Interviewer: The target is a chemoreceptor zinc-binding domain-containing protein from Iodobacter, possibly just one domain of it: MGIFSYFFGKEKSKIDTYEPWELGLDLDAAINAHQNWKNRLELYLSENSTENLDPDIISCDDKCDLGKWIYSDKTSSIRSTEQYKTLLAAHKKFHYSAGNVVILSRLGKKEQANSAFENEYKLISEKVVFILDSMKRHTSF

The starting binder is a nanobody, numbered sequentially rather than by an antibody scheme: QVQLVESGGGLVQAEGSLRLSCLVSGDVRRIRAVGWYRQAPGKQREFVARIIRDFFINYADSVRGRFTISKDNSKKTLYLQMGSLQPEDTAVYYCRLDSEGSYWGQGTQVTVSS

How does it sit?

Designer: Every structure and outcome here is computed, not measured. The binder's CDR2 lays Phe55 and Phe56 against target helices, while its Ile57 backbone hydrogen-bonds to the target's Gln83. Binder residues Val24, Ile31, Val34, Lys71 and Lys76 gather around the target's terminal Phe141, and Arg96 in CDR3 forms a salt bridge with target Asp16.

Interviewer: Take the binder replacement Arg50Tyr. This CDR2 arginine only grazes the target's Tyr18. What happens?

Designer: The predicted effect is negative, and the mutant has no reliable placement on the target. So faint an original contact does little to explain that.

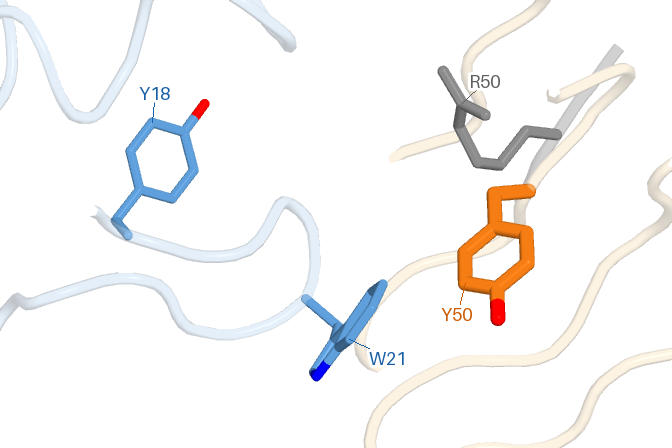
Arg50Tyr near Tyr18 and Trp21, with the old side chain gray, the new one orange and target residues blue. The close-ups each come from a single predicted structure, whose polar contacts are dashed; a bond that most other predictions lack is treated as absent in the text.

Interviewer: What about Arg30Phe, in CDR1, where the arginine brushes target Thr139?

Designer: It is expected to reduce affinity, and the binding mode becomes uncertain. Perhaps this peripheral spot suits a flexible, charged side chain better than a greasy ring.

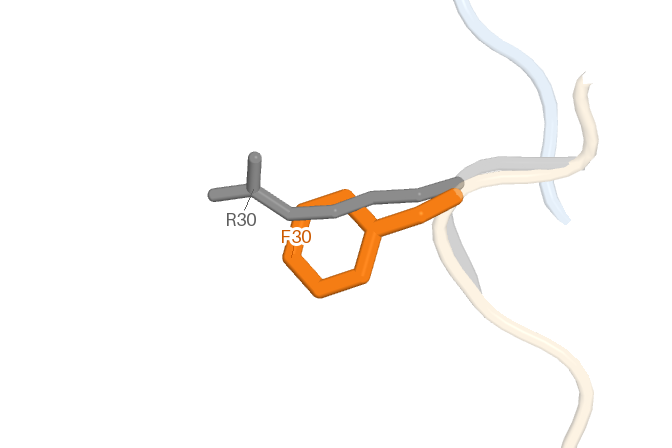
Arg30Phe laid onto the earlier pose, with no target residue close enough to draw.

Interviewer: Asn58 in CDR2 hydrogen-bonds to the target's Ser80 and Ser77 backbone, and rests against Thr81. How does Asn58Tyr fare?

Designer: The predicted effect is strongly negative. No dependable complex emerges, possibly because the ring is too bulky for this polar edge of the site.

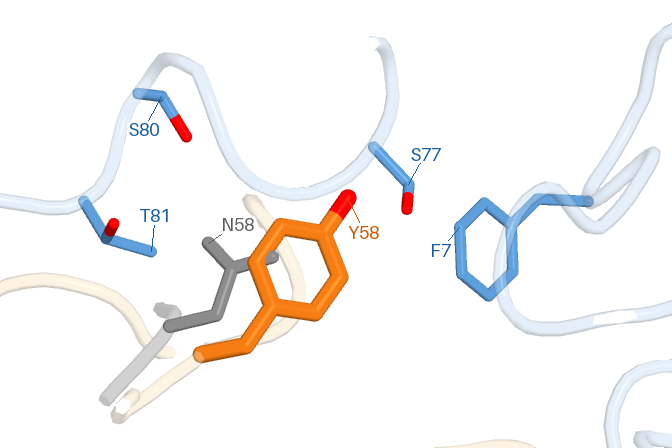
Asn58Tyr with target Phe7, Ser77, Ser80 and Thr81.

Interviewer: Binder Phe56 nestles among target Ile78, Gln83, Tyr84 and Met135. What does Phe56Asn do?

Designer: It is expected to reduce affinity sharply, leaving the binder without a convincing position. A small polar amide is probably a poor partner for this largely hydrophobic pocket.

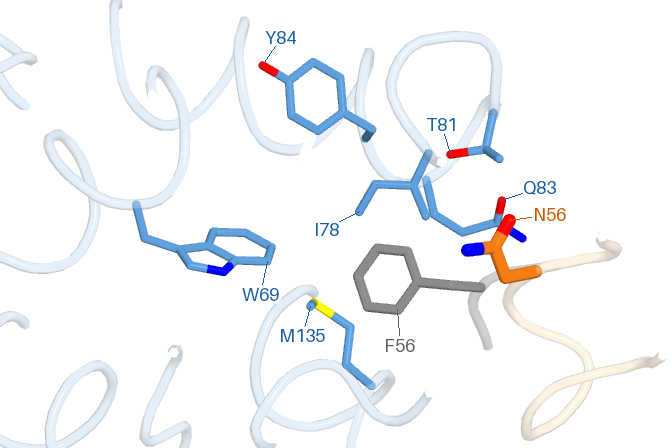
Phe56Asn among target Trp69, Ile78, Thr81, Gln83, Tyr84 and Met135.

Interviewer: And Phe56Trp, in the same pocket?

Designer: The predicted effect is also very negative, with no trustworthy pose. Tryptophan is aromatic too, but its double ring may exceed the available space.

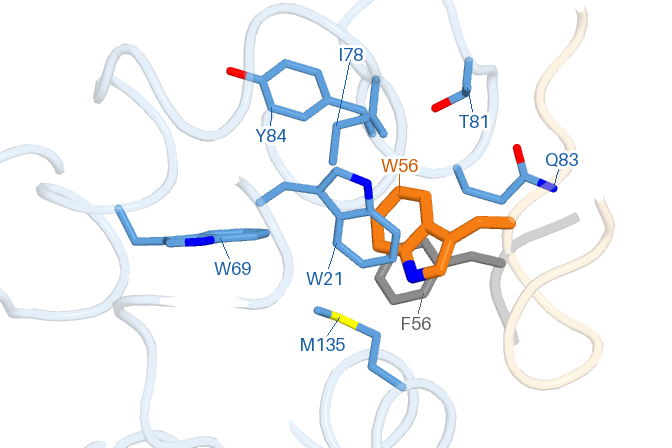
Phe56Trp among target Trp21, Trp69, Ile78, Thr81, Gln83, Tyr84 and Met135.

Interviewer: What about Phe56Gly, which removes that side chain?

Designer: Affinity is expected to be greatly reduced, and the placement is unresolved. Glycine would leave the pocket empty and might loosen the loop as well.

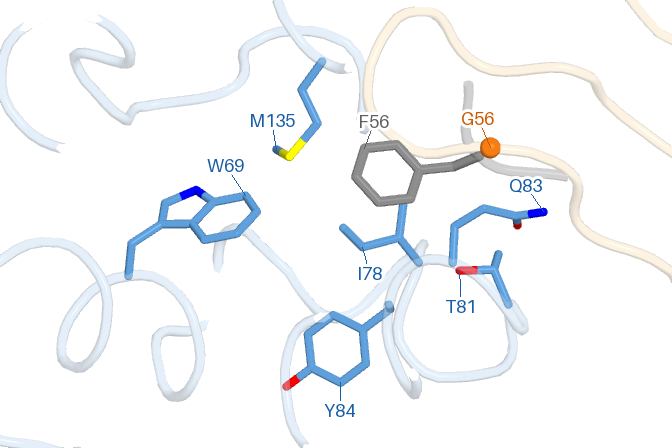
Phe56Gly laid onto the earlier pose, with target Trp69, Ile78, Thr81, Gln83, Tyr84 and Met135.

Interviewer: Back at the arginine that skims target Thr139, how does Arg30Ile do?

Designer: Its predicted effect is heavily negative, again without a settled complex. Both hydrophobic replacements here fall short, which suggests a preference for polarity, though the contacts don't establish why.

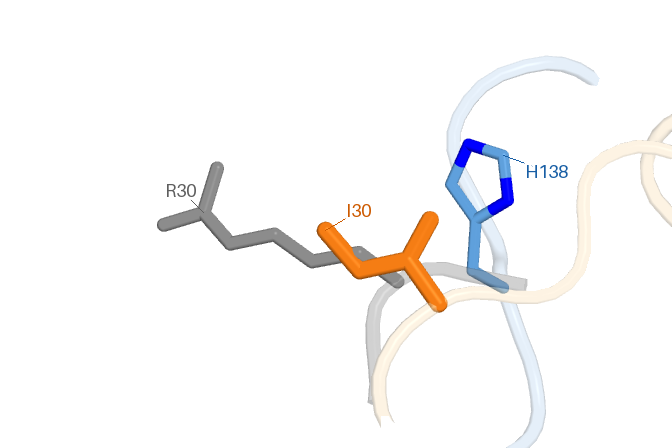
Arg30Ile near target His138.

Interviewer: Arg53 in CDR2 leans on target Leu23 and hydrogen-bonds to His138. What comes of Arg53Trp?

Designer: It is expected to enhance affinity, so this mutant becomes the current lead. Trp53 hydrogen-bonds to the backbone of target Pro20 and Trp21 and lies against Glu22, Leu23, Ile78 and His138. The pose shifts: binder Ile52 meets target Ile78, Glu100 reaches target Trp21, and Asp54 trades target Thr139 for His138, while Asn58 loses its bond to the Ser77 backbone. The indole likely suits this spot because it offers a broad nonpolar face together with a hydrogen-bond donor.

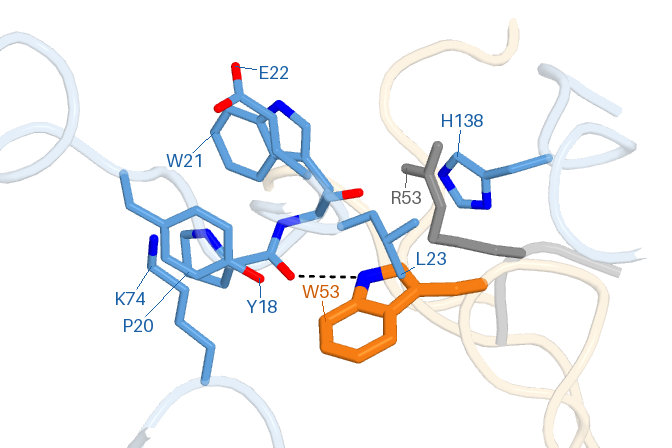
Arg53Trp with target Tyr18, Pro20, Trp21, Glu22, Leu23, Lys74 and His138.

Interviewer: With Trp53 kept, consider Arg29Trp. That CDR1 arginine hardly reaches target Ser140.

Designer: The predicted effect is strongly negative. Trp29 finds no lasting partner, and the binder moves. Its Asp54 regains target Thr139, but Trp53 loses its bond to the Trp21 backbone and Glu100 leaves that same target residue. The new ring seems to disturb the fit while adding nothing.

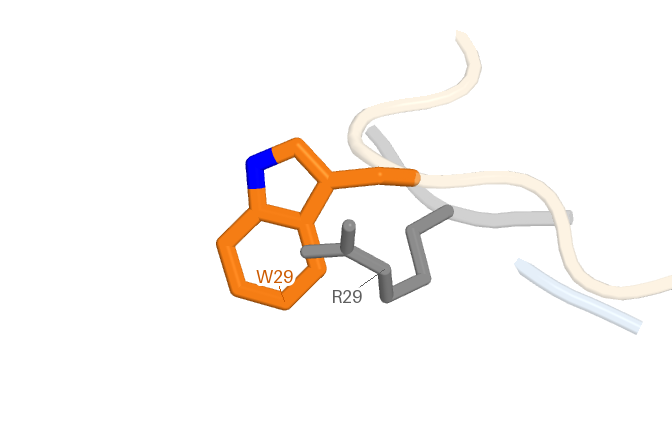
Arg29Trp with the old binder laid onto the new pose and no target residue close enough to draw.

Interviewer: In the current lead, Arg96 no longer has a stable target contact. What about Arg96Lys?

Designer: The predicted effect is positive, and Lys96 joins Trp53 in the current lead. The lysine has no consistent contact either. Elsewhere, Trp53 gains packing against target Lys74 but loses its bond to the Pro20 backbone, and binder Arg32 also lets go of Pro20. The benefit is presumably indirect, and these contacts don't account for it.

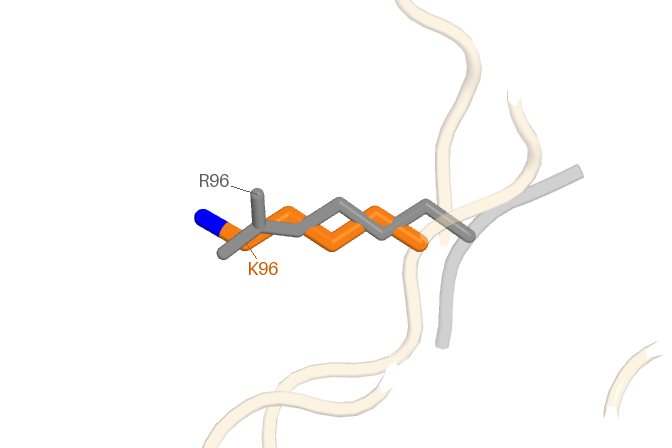
Arg96Lys, with no target residue close enough to draw.

Interviewer: Ile31 in CDR1 sits against the target's Phe141. How does Ile31Leu compare?

Designer: It is expected to reduce affinity substantially. Leu31 holds no regular contact and the pose changes, separating binder Arg30 from target Trp21, Trp53 from Lys74, and Phe56 from Trp69. Leucine is the same size as isoleucine, so the position of the branch probably matters.

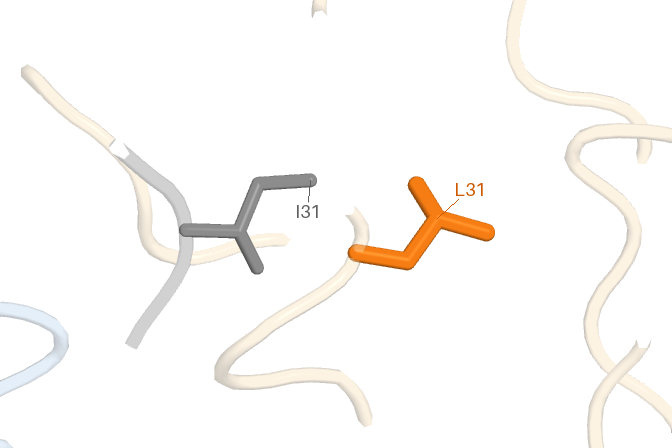
Ile31Leu with the old binder laid onto the new pose and no target residue close enough to draw.

Interviewer: Binder Phe55 covers target Gln83, Ile131, Ser134 and Met135. What does Phe55Leu give?

Designer: A strongly negative predicted effect, with no credible docking arrangement. Leucine is hydrophobic, but it may lack the flat face and reach needed to span this helical surface.

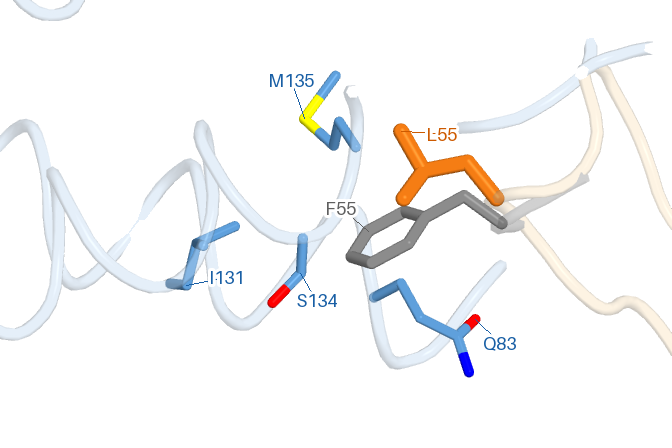
Phe55Leu laid onto the earlier pose, with target Gln83, Ile131, Ser134 and Met135.

Interviewer: Phe56 now touches target Trp69 and Thr81 as well as Ile78, Gln83, Tyr84 and Met135. And Phe56Leu?

Designer: That is expected to reduce affinity severely, and the pose is again uncertain. Taken with asparagine, tryptophan and glycine, it suggests a pocket closely matched to phenylalanine's size and shape.

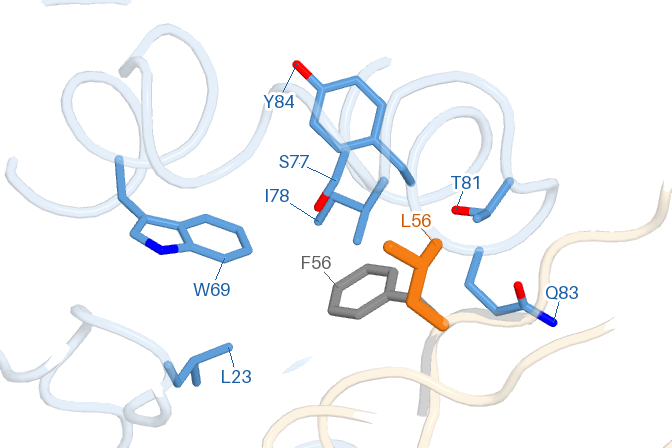
Phe56Leu laid onto the earlier pose, with target Leu23, Trp69, Ser77, Ile78, Thr81, Gln83 and Tyr84.

Interviewer: Asn58 still hydrogen-bonds to target Ser80 and contacts Thr81. How does Asn58Glu turn out?

Designer: It is expected to enhance affinity, and the current lead takes on Glu58 alongside Trp53 and Lys96. The glutamate only skims target Ser77, Ser80 and Thr81. Binder Arg32 returns to target Pro20, and Trp53 switches its backbone partner from Trp21 to Pro20. Asparagine's hydrogen bond thus looks dispensable. A flexible polar chain may fit this edge where tyrosine's ring does not, though the source of the gain is unclear.

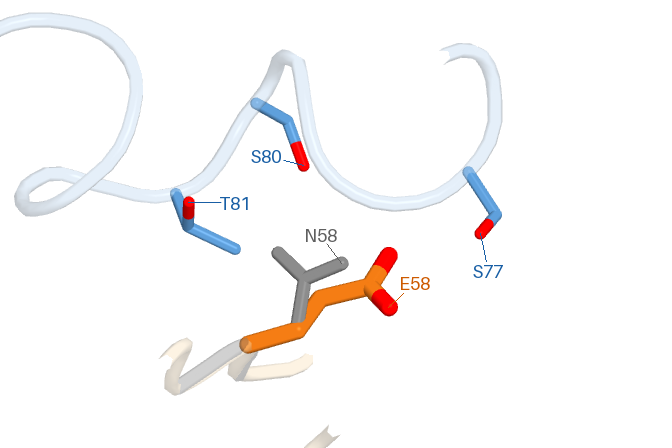
Asn58Glu beside target Ser77, Ser80 and Thr81.

Interviewer: What about Ile31Met, at the isoleucine resting on target Phe141?

Designer: The predicted effect is very negative, and no well-defined complex results. Like leucine, methionine lacks a branch next to the backbone, and its longer chain may sit awkwardly here.

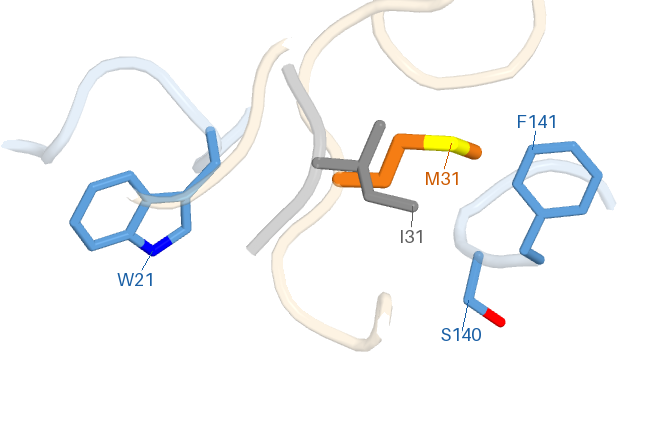
Ile31Met laid onto the earlier pose, with target Trp21, Ser140 and Phe141.

Interviewer: And Ile31Gly, at that same contact?

Designer: It is expected to reduce affinity, though less drastically than leucine or methionine. Gly31 leaves target Phe141 and just grazes Trp21. Binder Arg30 loses Trp21, Arg32 loses Pro20, and Trp53's hydrogen bond moves from Pro20 back to Trp21. A gap here may be less disruptive than a side chain of the wrong shape.

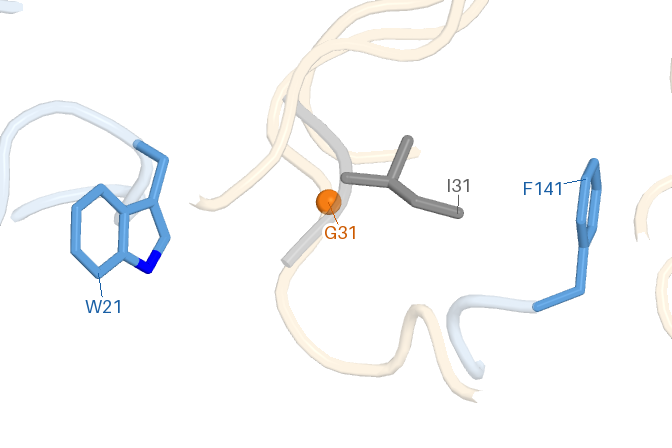
Ile31Gly with target Trp21 and Phe141.

Interviewer: Phe55Tyr adds a hydroxyl to the ring lying on target Gln83, Ile131, Ser134 and Met135. What follows?

Designer: The predicted effect is about neutral, so the current lead keeps Phe55. Tyr55 retains Gln83, Ser134 and Met135, though not Ile131. Set beside leucine, this suggests that the aromatic ring is what counts.

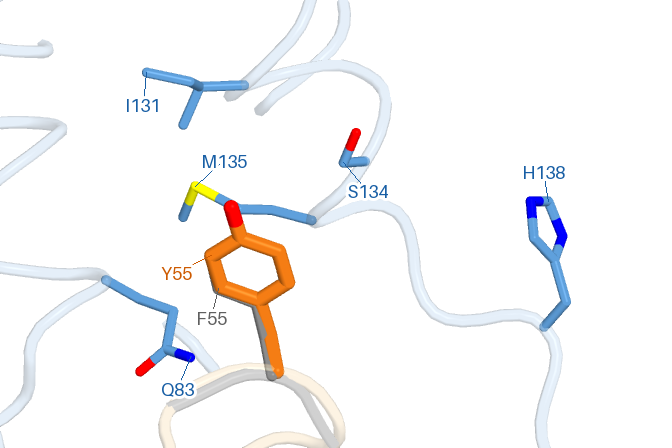
Phe55Tyr with target Gln83, Ile131, Ser134, Met135 and His138.

Interviewer: Which design comes out best overall?

Designer: The one carrying Arg53Trp/Asn58Glu/Arg96Lys. It is expected to enhance affinity greatly over the start, and its interface is predicted with confidence. Its sequence is: QVQLVESGGGLVQAEGSLRLSCLVSGDVRRIRAVGWYRQAPGKQREFVARIIWDFFIEYADSVRGRFTISKDNSKKTLYLQMGSLQPEDTAVYYCKLDSEGSYWGQGTQVTVSS

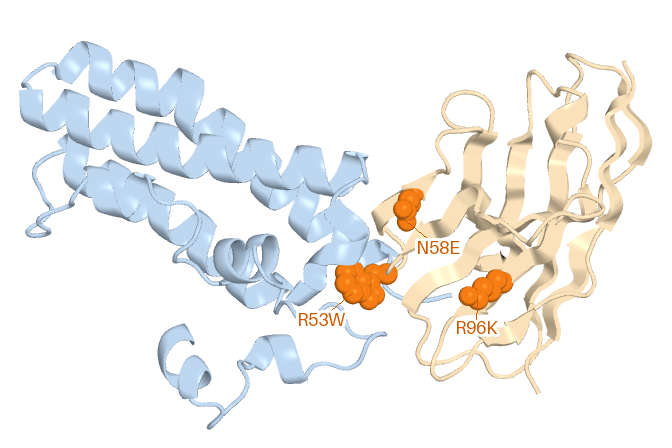
The final complex, with the target pale blue, the binder pale orange and side chains that differ from the start as orange spheres.

Interviewer: So what does this target want from a binder?

Designer: The predictions favor an aromatic CDR2 at the heart of the interface. Position 53 benefits from tryptophan, which spreads over target Trp21, Glu22, Leu23, Lys74 and Ile78 and hydrogen-bonds to the Pro20 backbone. Position 55 takes phenylalanine or tyrosine against the target's Ser134 and Met135. Position 56 prefers phenylalanine, in the pocket lined by target Trp69, Ile78, Tyr84 and Met135. Alongside them, the binder's Ile57 backbone keeps its bond to target Gln83.

A second patch holds the target's Phe141, where the predictions favor isoleucine at binder position 31, accompanied by Val24, Val34 and Lys71. They also prefer glutamate at 58 and lysine at 96, for less evident reasons.

They argue against resizing Phe56, removing the ring at 55 or reshaping Ile31. They likewise disfavor tyrosine at 58 and the hydrophobic or aromatic replacements tried for the binder's arginines at 29, 30 and 50, even though those arginines had only glancing contacts when replaced.